# Single swaps in a nanobody against the endonuclease VapC

The target is the tRNA(fMet)-specific endonuclease VapC from Lacipirellula limnantheis.

Target sequence: MGVKLDRVFVDASFLVATYNRRDYFHRIALEFDVSLLSAREIWTTDAVLLEVTATLSQPSHRAAAIQVWRQFHGGSERCRAVEASTETLAEAMEIYRSRGDKAWSLTDCLSFIVMEREGLNEALTSDQHFQQAGYRALLLE

Starting nanobody, numbered sequentially along the chain: QVQLQESGGGLVQAGGSLRLSCAVSGIDSSRFVMYWYRQAPGKQRELVAIITVSGNTNYADSAKGRFTISRDNTKNTVYLQMDNLKPEDTAVYYCNADGFRYNYWGQGTQVTVSS

Modelled complex:
Amino acid sequence: MGVKLDRVFVDASFLVATYNRRDYFHRIALEFDVSLLSAREIWTTDAVLLEVTATLSQPSHRAAAIQVWRQFHGGSERCRAVEASTETLAEAMEIYRSRGDKAWSLTDCLSFIVMEREGLNEALTSDQHFQQAGYRALLLE
Amino acid sequence: QVQLQESGGGLVQAGGSLRLSCAVSGIDSSRFVMYWYRQAPGKQRELVAIITVSGNTNYADSAKGRFTISRDNTKNTVYLQMDNLKPEDTAVYYCNADGFRYNYWGQGTQVTVSS
Repeated sequence: MGVKLDRVFVDASFLVATYNRRDYFHRIALEFDVSLLSAREIWTTDAVLLEVTATLSQPSHRAAAIQVWRQFHGGSERCRAVEASTETLAEAMEIYRSRGDKAWSLTDCLSFIVMEREGLNEALTSDQHFQQAGYRALLLE
Repeated sequence: QVQLQESGGGLVQAGGSLRLSCAVSGIDSSRFVMYWYRQAPGKQRELVAIITVSGNTNYADSAKGRFTISRDNTKNTVYLQMDNLKPEDTAVYYCNADGFRYNYWGQGTQVTVSS
């Protein structure tokens, strides 16, 4: 990977892949995790974090889930999770409703709103939905 | 105002080639997933080719090996190179720009392949 990451969005598929050695994307996720050390802004949403903690619900994975949550809620201004408030979810729901031609989850729609609002073009994700929305899905390149 | 204008269609003999262009204005096409679709008379519109923002391409089975989608960001234009054309490729070809909030369609250009 020759691309330095400066400002990037991270999705649940990336975050989970870093903790699951059997994930097809595990090795490339770890490479990007190293690239994130130099990034100025790492964005996600509380909806993404809810998906991560749901996926890592088993007791053997619980510490990893807590570590991910703390990364985005531990006071660092570099790592930012946008709140899934009633207002932001209503915005996401409008997109969800209007793009019935897509299989985008409500979490996806919120992620795309955040990326648009913050001028982010790249996401650490293996989810093709990000490509469909006009963003780079870095794990798929 | 967003406009997608297809051109380059016409009549061609089987085995021949055509290059379709989709000139885009009002948006930056490099920020959209760009598609070519086609629709033959009496048939449903079908996907032909995709080019993503990062430049990854994908093709319908009927187009693989014969058609190539590309883009020129300096001209805000997307192309479909069609080689080894067959009568069953006869259709109106449409350009589509699809993104997060909006998608946009061109008016279409007719391609007719004679046997």

Every structure and every change in binding described here comes from computation, and none has been measured.

## Step 1: Ser54Gly

Ser54Gly, in the binder's CDR2, is predicted to strengthen binding. The serine rests against target Glu141 and hydrogen-bonds to it, whereas glycine only grazes target Arg136 and Glu141. Since the gain comes despite a lost hydrogen bond, spare room or backbone freedom may matter more here than contact. This variant becomes the incumbent, the design on which the next swap is made.

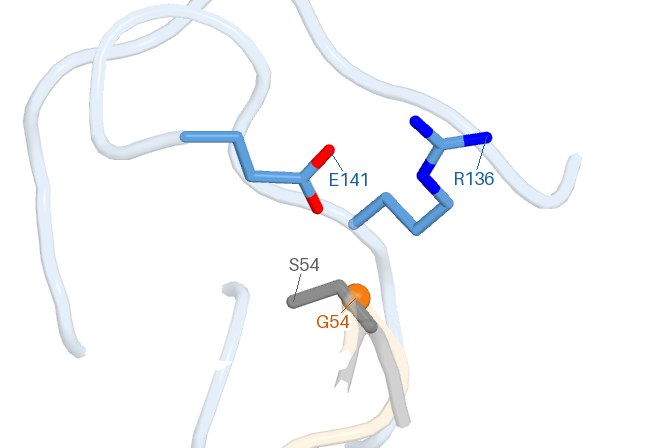
Ser54Gly, with the old side chain in gray, the new residue in orange, and target Arg136 and Glu141 in blue. Throughout, dashed lines are the polar contacts of just the one model drawn; some don't hold up in repeat predictions, and the text doesn't count them.

## Step 2: Gly54Arg

With Gly54Arg, predicted binding is far weaker. Glycine fits lightly beside target Arg136 and Glu141, but the arginine variant cannot be placed reliably on the target. Although arginine could in principle pair with Glu141, its bulk or its charge near Arg136 may get in the way. The incumbent keeps Gly54.

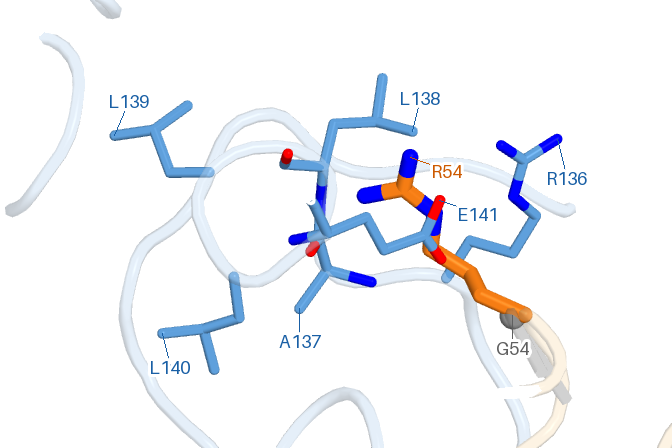
Gly54Arg overlaid on the incumbent's pose, beside target Arg136 through Glu141.

## Step 3: Gly54Leu

The Gly54Leu variant also scores far below the incumbent. Again, glycine's slight contact with target Arg136 and Glu141 gives way to a complex too uncertain to interpret. Leucine is uncharged, so size is a likelier common cause than charge, and glycine stays.

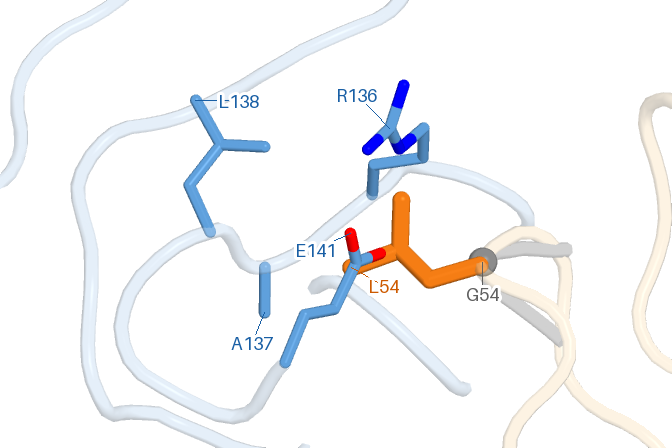
Gly54Leu superimposed on the incumbent's pose, with target Arg136, Ala137, Leu138 and Glu141.

## Step 4: Arg101Phe

In CDR3, Arg101Phe is predicted to weaken binding. The arginine forms salt bridges with target Glu91 and Glu116 and lies against Ile95 and Glu116. With phenylalanine, the nanobody is modelled in a different pose, its new ring among target residues that include Leu15, Tyr19, Leu36 and Phe72. Losing the charge may loosen its hold on the original, acidic site. The swap is dropped.

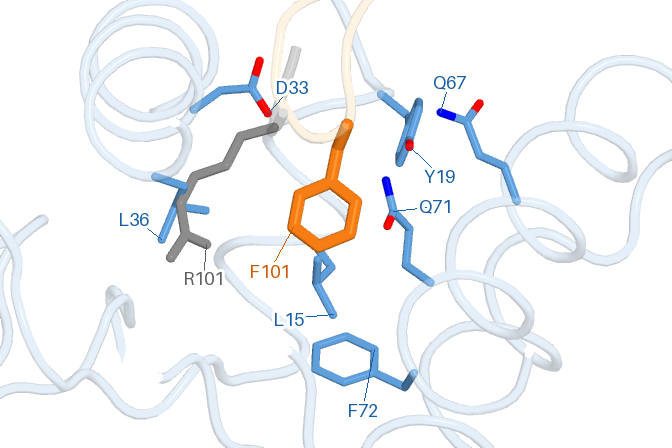
Arg101Phe with the old binder laid onto the new pose, near target Leu15, Tyr19, Leu36 and Phe72.

## Step 5: Phe100Met

The nanobody carrying Phe100Met is predicted to bind more tightly. Like the phenylalanine, this CDR3 methionine nestles against target Ile95, Phe112, Ile113 and Glu116, while its backbone hydrogen-bonds to target Arg99 and the backbone of Ala133. It gives up packing against Ala133, and binder Arg101 no longer leans on Glu116, though their salt bridge remains.

A flexible, nonpolar chain may fit this largely hydrophobic patch more comfortably than a rigid ring. Met100 joins Gly54 in the incumbent.

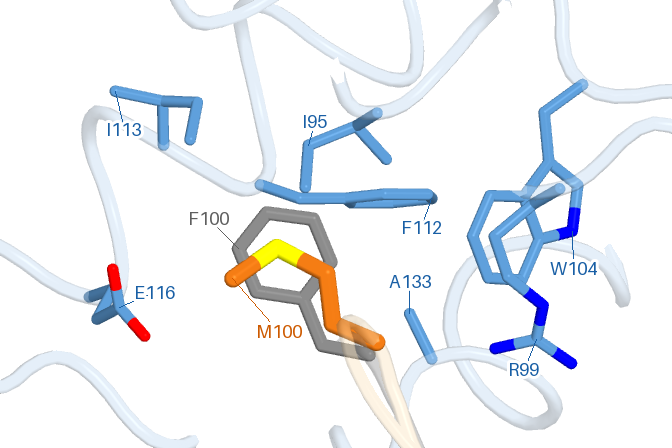
Phe100Met among target Ile95, Arg99, Phe112, Ile113, Glu116 and Ala133.

## Step 6: Arg101Leu

Predicted binding is much weaker after Arg101Leu. The incumbent's arginine pairs with target Glu91 and Glu116 and touches Ile95, while the leucine variant yields no dependable binding geometry. Leucine cannot form salt bridges, which suggests that this version of CDR3 relies on a positive charge facing those glutamates. Arg101 is retained.

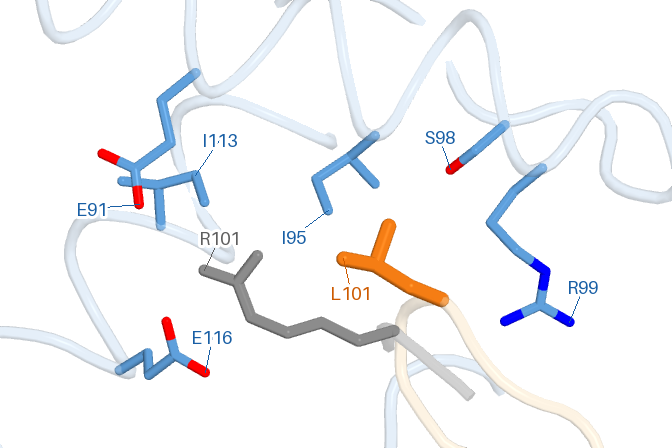
Arg101Leu placed on the incumbent's pose, with target Glu91, Ile95 and Glu116.

## Step 7: Asp98Gly

Asp98Gly is predicted to weaken binding greatly. This CDR3 aspartate makes salt bridges with target Arg99 and Lys102, despite the like charge of target Asp101 nearby. Glycine merely brushes target Gln132.

Hydrogen bonds also shift elsewhere. Binder Tyr35 and Tyr102 gain bonds to target Gln132 and Arg99, respectively, binder Asn56 switches from target Leu140 to Glu141, and binder Arg31 lets go of target Asn121. The new bonds apparently cannot replace the charge pairing, and Asp98 stays.

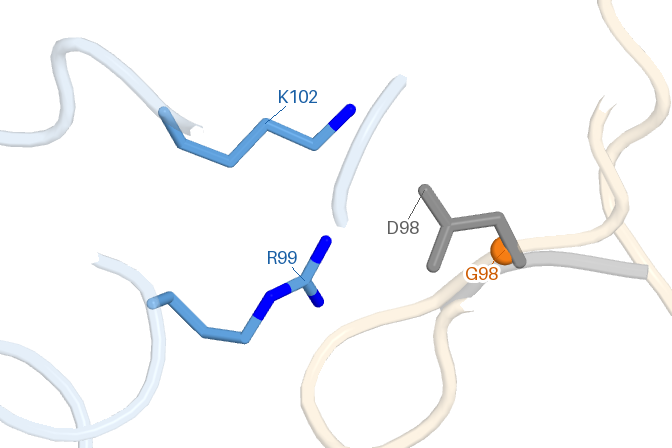
Asp98Gly beside target Arg99 and Lys102.

## Step 8: Gly99Phe

The Gly99Phe variant is predicted to bind far worse. In the incumbent, the backbone of this CDR3 glycine hydrogen-bonds to target Arg99. No trustworthy placement emerges with phenylalanine, so contacts cannot explain the result, though a broad, rigid ring may be hard to accommodate here. The incumbent is unchanged.

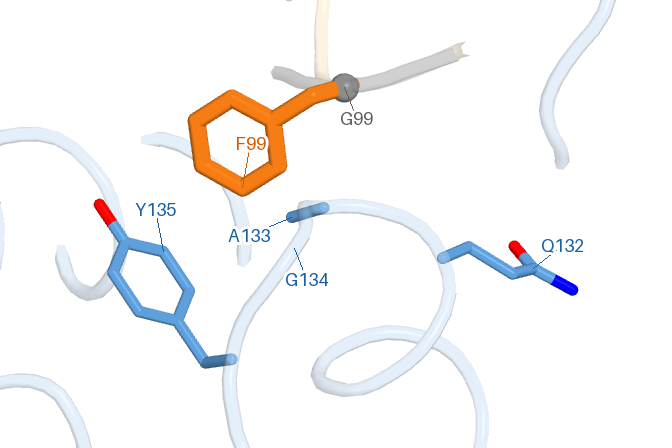
Gly99Phe overlaid on the incumbent's pose, next to target Gln132, Ala133, Gly134 and Tyr135.

## Step 9: Arg31Lys

Arg31Lys, in CDR1, leaves predicted binding about the same. Arginine hydrogen-bonds to target Asn121, while the shorter lysine keeps the positive charge but only skims target Asn121 and Gly134. That hydrogen bond therefore seems to contribute little. With no clear gain, the incumbent keeps Arg31.

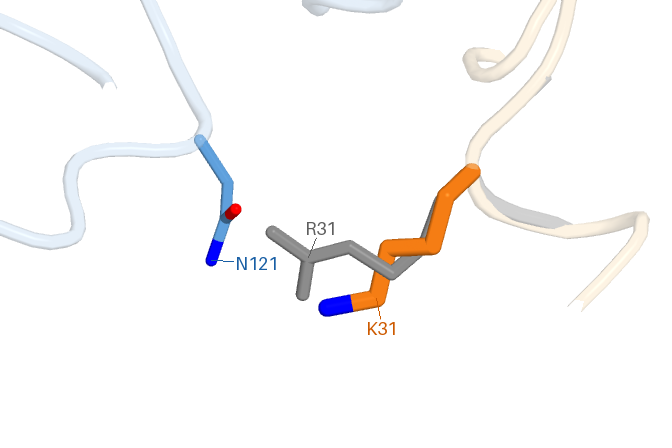
Arg31Lys near target Asn121.

## Step 10: Gly99Arg

With Gly99Arg, predicted binding is stronger. In place of glycine's backbone hydrogen bond to target Arg99, the binder's new arginine forms a salt bridge with target Glu116, hydrogen-bonds to the backbone of Gly134 and lies against Tyr135. Meanwhile, binder Arg101 loses its salt bridge to Glu116, and binder Arg31 its bond to target Asn121.

Unlike phenylalanine, arginine has a flexible stem and a charged tip, which probably let it reach polar partners from this position. The incumbent now carries Gly54, Arg99 and Met100.

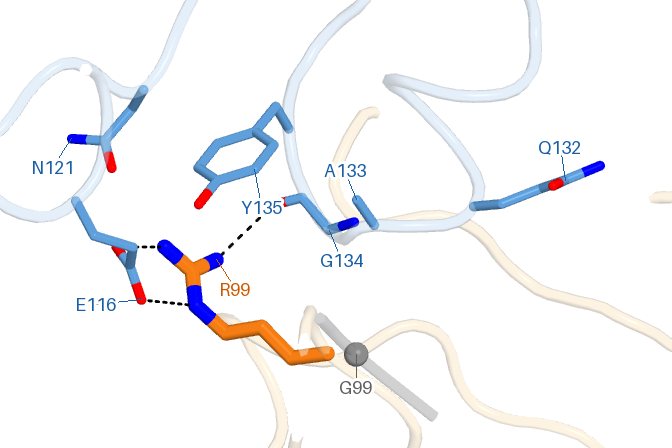
Gly99Arg with target Glu116, Asn121, Gly134 and Tyr135.

## Step 11: Asn56Ile

The CDR2 swap Asn56Ile scores about level with the incumbent. Asparagine's hydrogen bond to the backbone of target Leu140 is replaced by isoleucine resting against target Glu141. The exchange may be an even one, or neither contact may matter much. Asn56 remains.

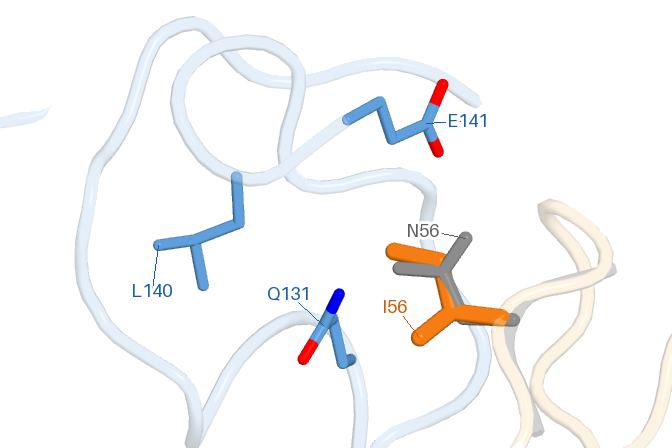
Asn56Ile alongside target Gln131, Leu140 and Glu141.

## Step 12: Arg101Phe

Made on the present incumbent, Arg101Phe is again predicted to weaken binding. This time the ring stays at the same site, touching target Glu94 and Ile95, but the arginine's salt bridge to target Glu91 is gone. Binder Met100 also loses its backbone hydrogen bond with target Ala133, so the cost may come partly from disturbing a neighbor. The swap is set aside.

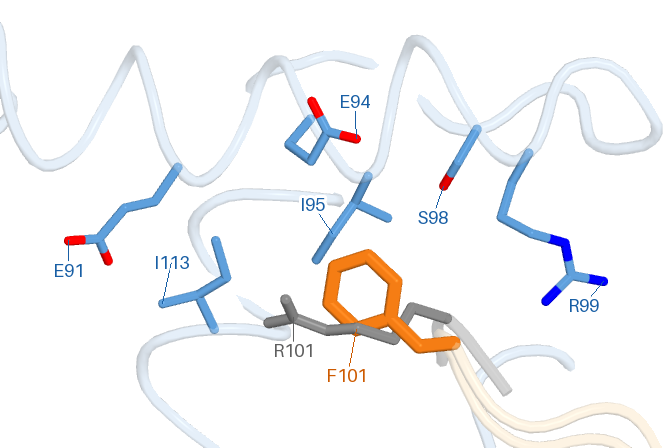
Arg101Phe beside target Glu91, Glu94 and Ile95.

## Step 13: Gly54Ile

A nanobody with Gly54Ile is predicted to bind more weakly. Isoleucine presses against target Arg136 and Glu141, which glycine hardly reaches. Binder Arg99 gains a hydrogen bond to target Asn121, while binder Asn56 loses its bond to the backbone of target Leu140. The added contact may come at the price of shifting or straining CDR2, and Gly54 is kept.

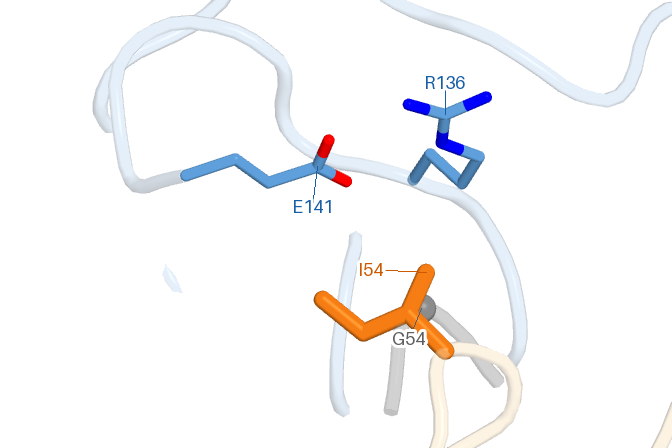
Gly54Ile with target Arg136 and Glu141.

## Step 14: Asp98Trp

Asp98Trp scores far below the incumbent. The salt bridges to target Arg99 and Lys102 disappear, and the nanobody adopts another pose, with tryptophan against target Arg99, Trp104 and Ala133. Both a tiny and a bulky replacement fare poorly, which points to the negative charge as the feature that counts. The aspartate stays.

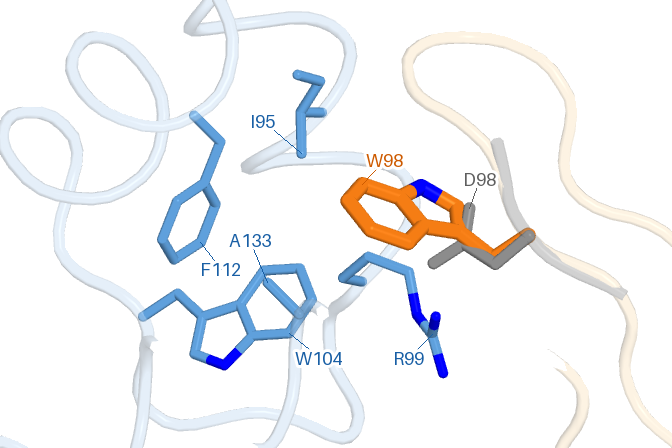
Asp98Trp with the old binder superimposed on the new pose, among target Ile95, Arg99, Trp104, Phe112 and Ala133.

## Step 15: Gly54Pro

Predicted binding is weaker with Gly54Pro. Proline makes fuller contact with target Glu141 than glycine does, but binder Asn56 loses its hydrogen bond to the backbone of target Leu140. Proline's ring restricts the backbone, consistent with the idea that this spot favors freedom as well as small size. The swap is not carried forward.

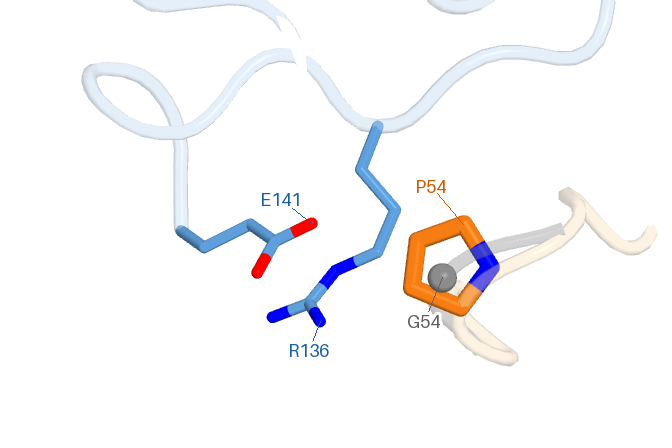
Gly54Pro next to target Arg136 and Glu141.

## Step 16: Asn56Asp

Asn56Asp makes little difference to predicted binding. Aspartate resembles asparagine in shape but lacks its hydrogen-bond donor, and it bonds to target Gln131 instead of the backbone of target Leu140. The position appears to tolerate neutral polar, nonpolar and acidic side chains. The incumbent retains Asn56.

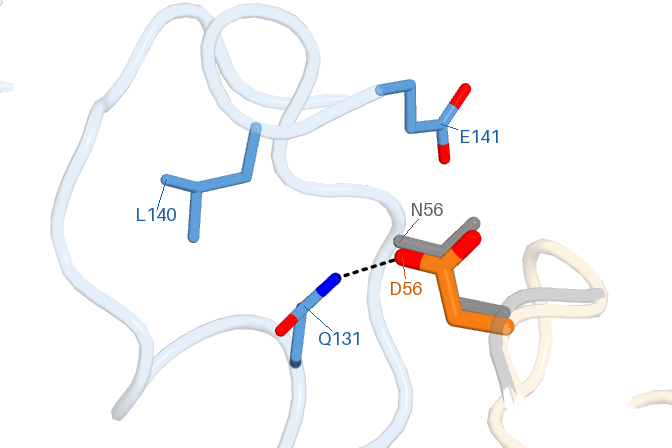
Asn56Asp near target Gln131, Leu140 and Glu141.

## Step 17: Val33Leu

In CDR1, Val33Leu gives a variant that is predicted to bind worse. Both side chains sit against target Gln132, and binder Val53 gains contact with target Arg136. The contacts do not explain the decline, though the longer leucine may fit less well. Val33 stays.

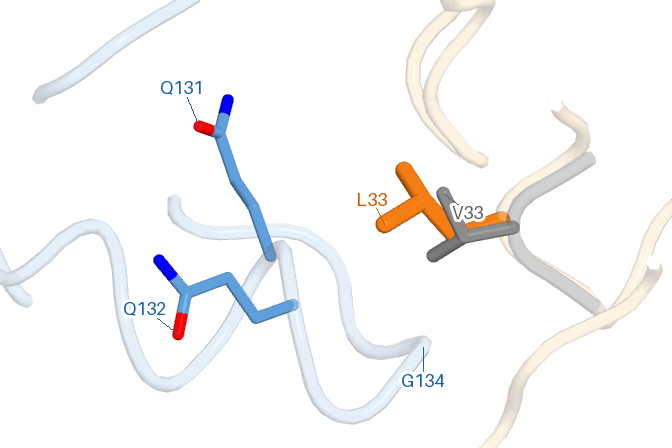
Val33Leu beside target Gln131, Gln132 and Gly134.

## Step 18: Arg101Val

After Arg101Val, predicted binding is essentially unchanged. Valine keeps the contact with target Ile95 and gives up the salt bridge to Glu91, while binder Arg31 regains its hydrogen bond to target Asn121.

The charge at position 101 thus seems dispensable here, perhaps because binder Arg99 now pairs with target Glu116. Leucine was tried before that pairing existed, so its much poorer result could reflect either the background or its shape. The incumbent keeps Arg101.

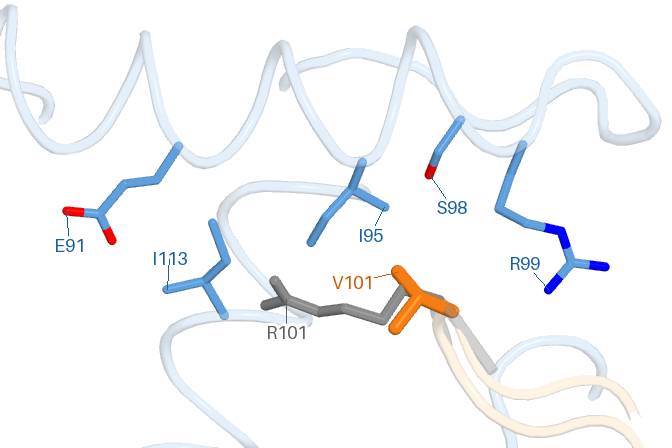
Arg101Val with target Glu91, Ile95 and Ile113.

## The final design: Ser54Gly+Gly99Arg+Phe100Met

The best design of the series is Ser54Gly+Gly99Arg+Phe100Met. It is predicted to bind far better than the starting nanobody, and its interface is modelled with moderate confidence.

Final sequence: QVQLQESGGGLVQAGGSLRLSCAVSGIDSSRFVMYWYRQAPGKQRELVAIITVGGNTNYADSAKGRFTISRDNTKNTVYLQMDNLKPEDTAVYYCNADRMRYNYWGQGTQVTVSS

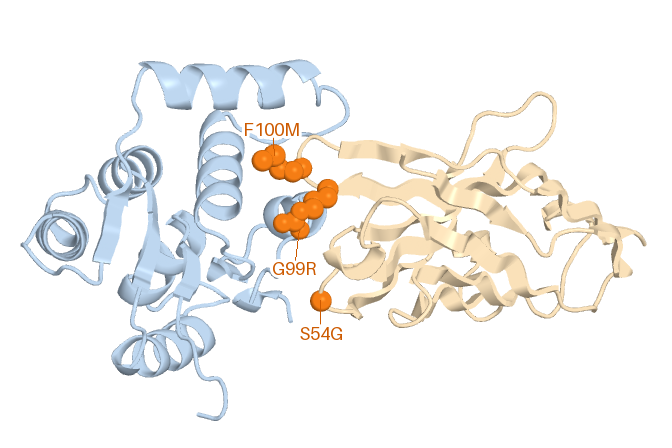
The whole final complex, with the target in pale blue, the binder in pale orange and the side chains that differ from the start as orange spheres.

## What this target wants from a binder

The predictions favor an interface carried by CDR3. Binder position 98 calls for a negative charge facing target Arg99 and Lys102. Position 99 does best with arginine, which reaches target Glu116, Gly134 and Tyr135. At position 100, flexible, nonpolar methionine is preferred to phenylalanine against target Ile95 and Phe112, with backbone hydrogen bonds to target Arg99 and Ala133. Position 101 touches target Ile95 and, with the binder's Arg99 present, accepts valine about as well as arginine.

Around this core, the predictions favor glycine at binder position 54 and valine over leucine at position 33, against target Gln132. Binder positions 31 and 56 tolerate the swaps tried.

The changes to avoid, by these predictions, are removing the charge at binder position 98, putting phenylalanine at 99 or 101, and adding bulk or rigidity at 54. Leucine at 101 is also strongly disfavored, at least while position 99 is glycine.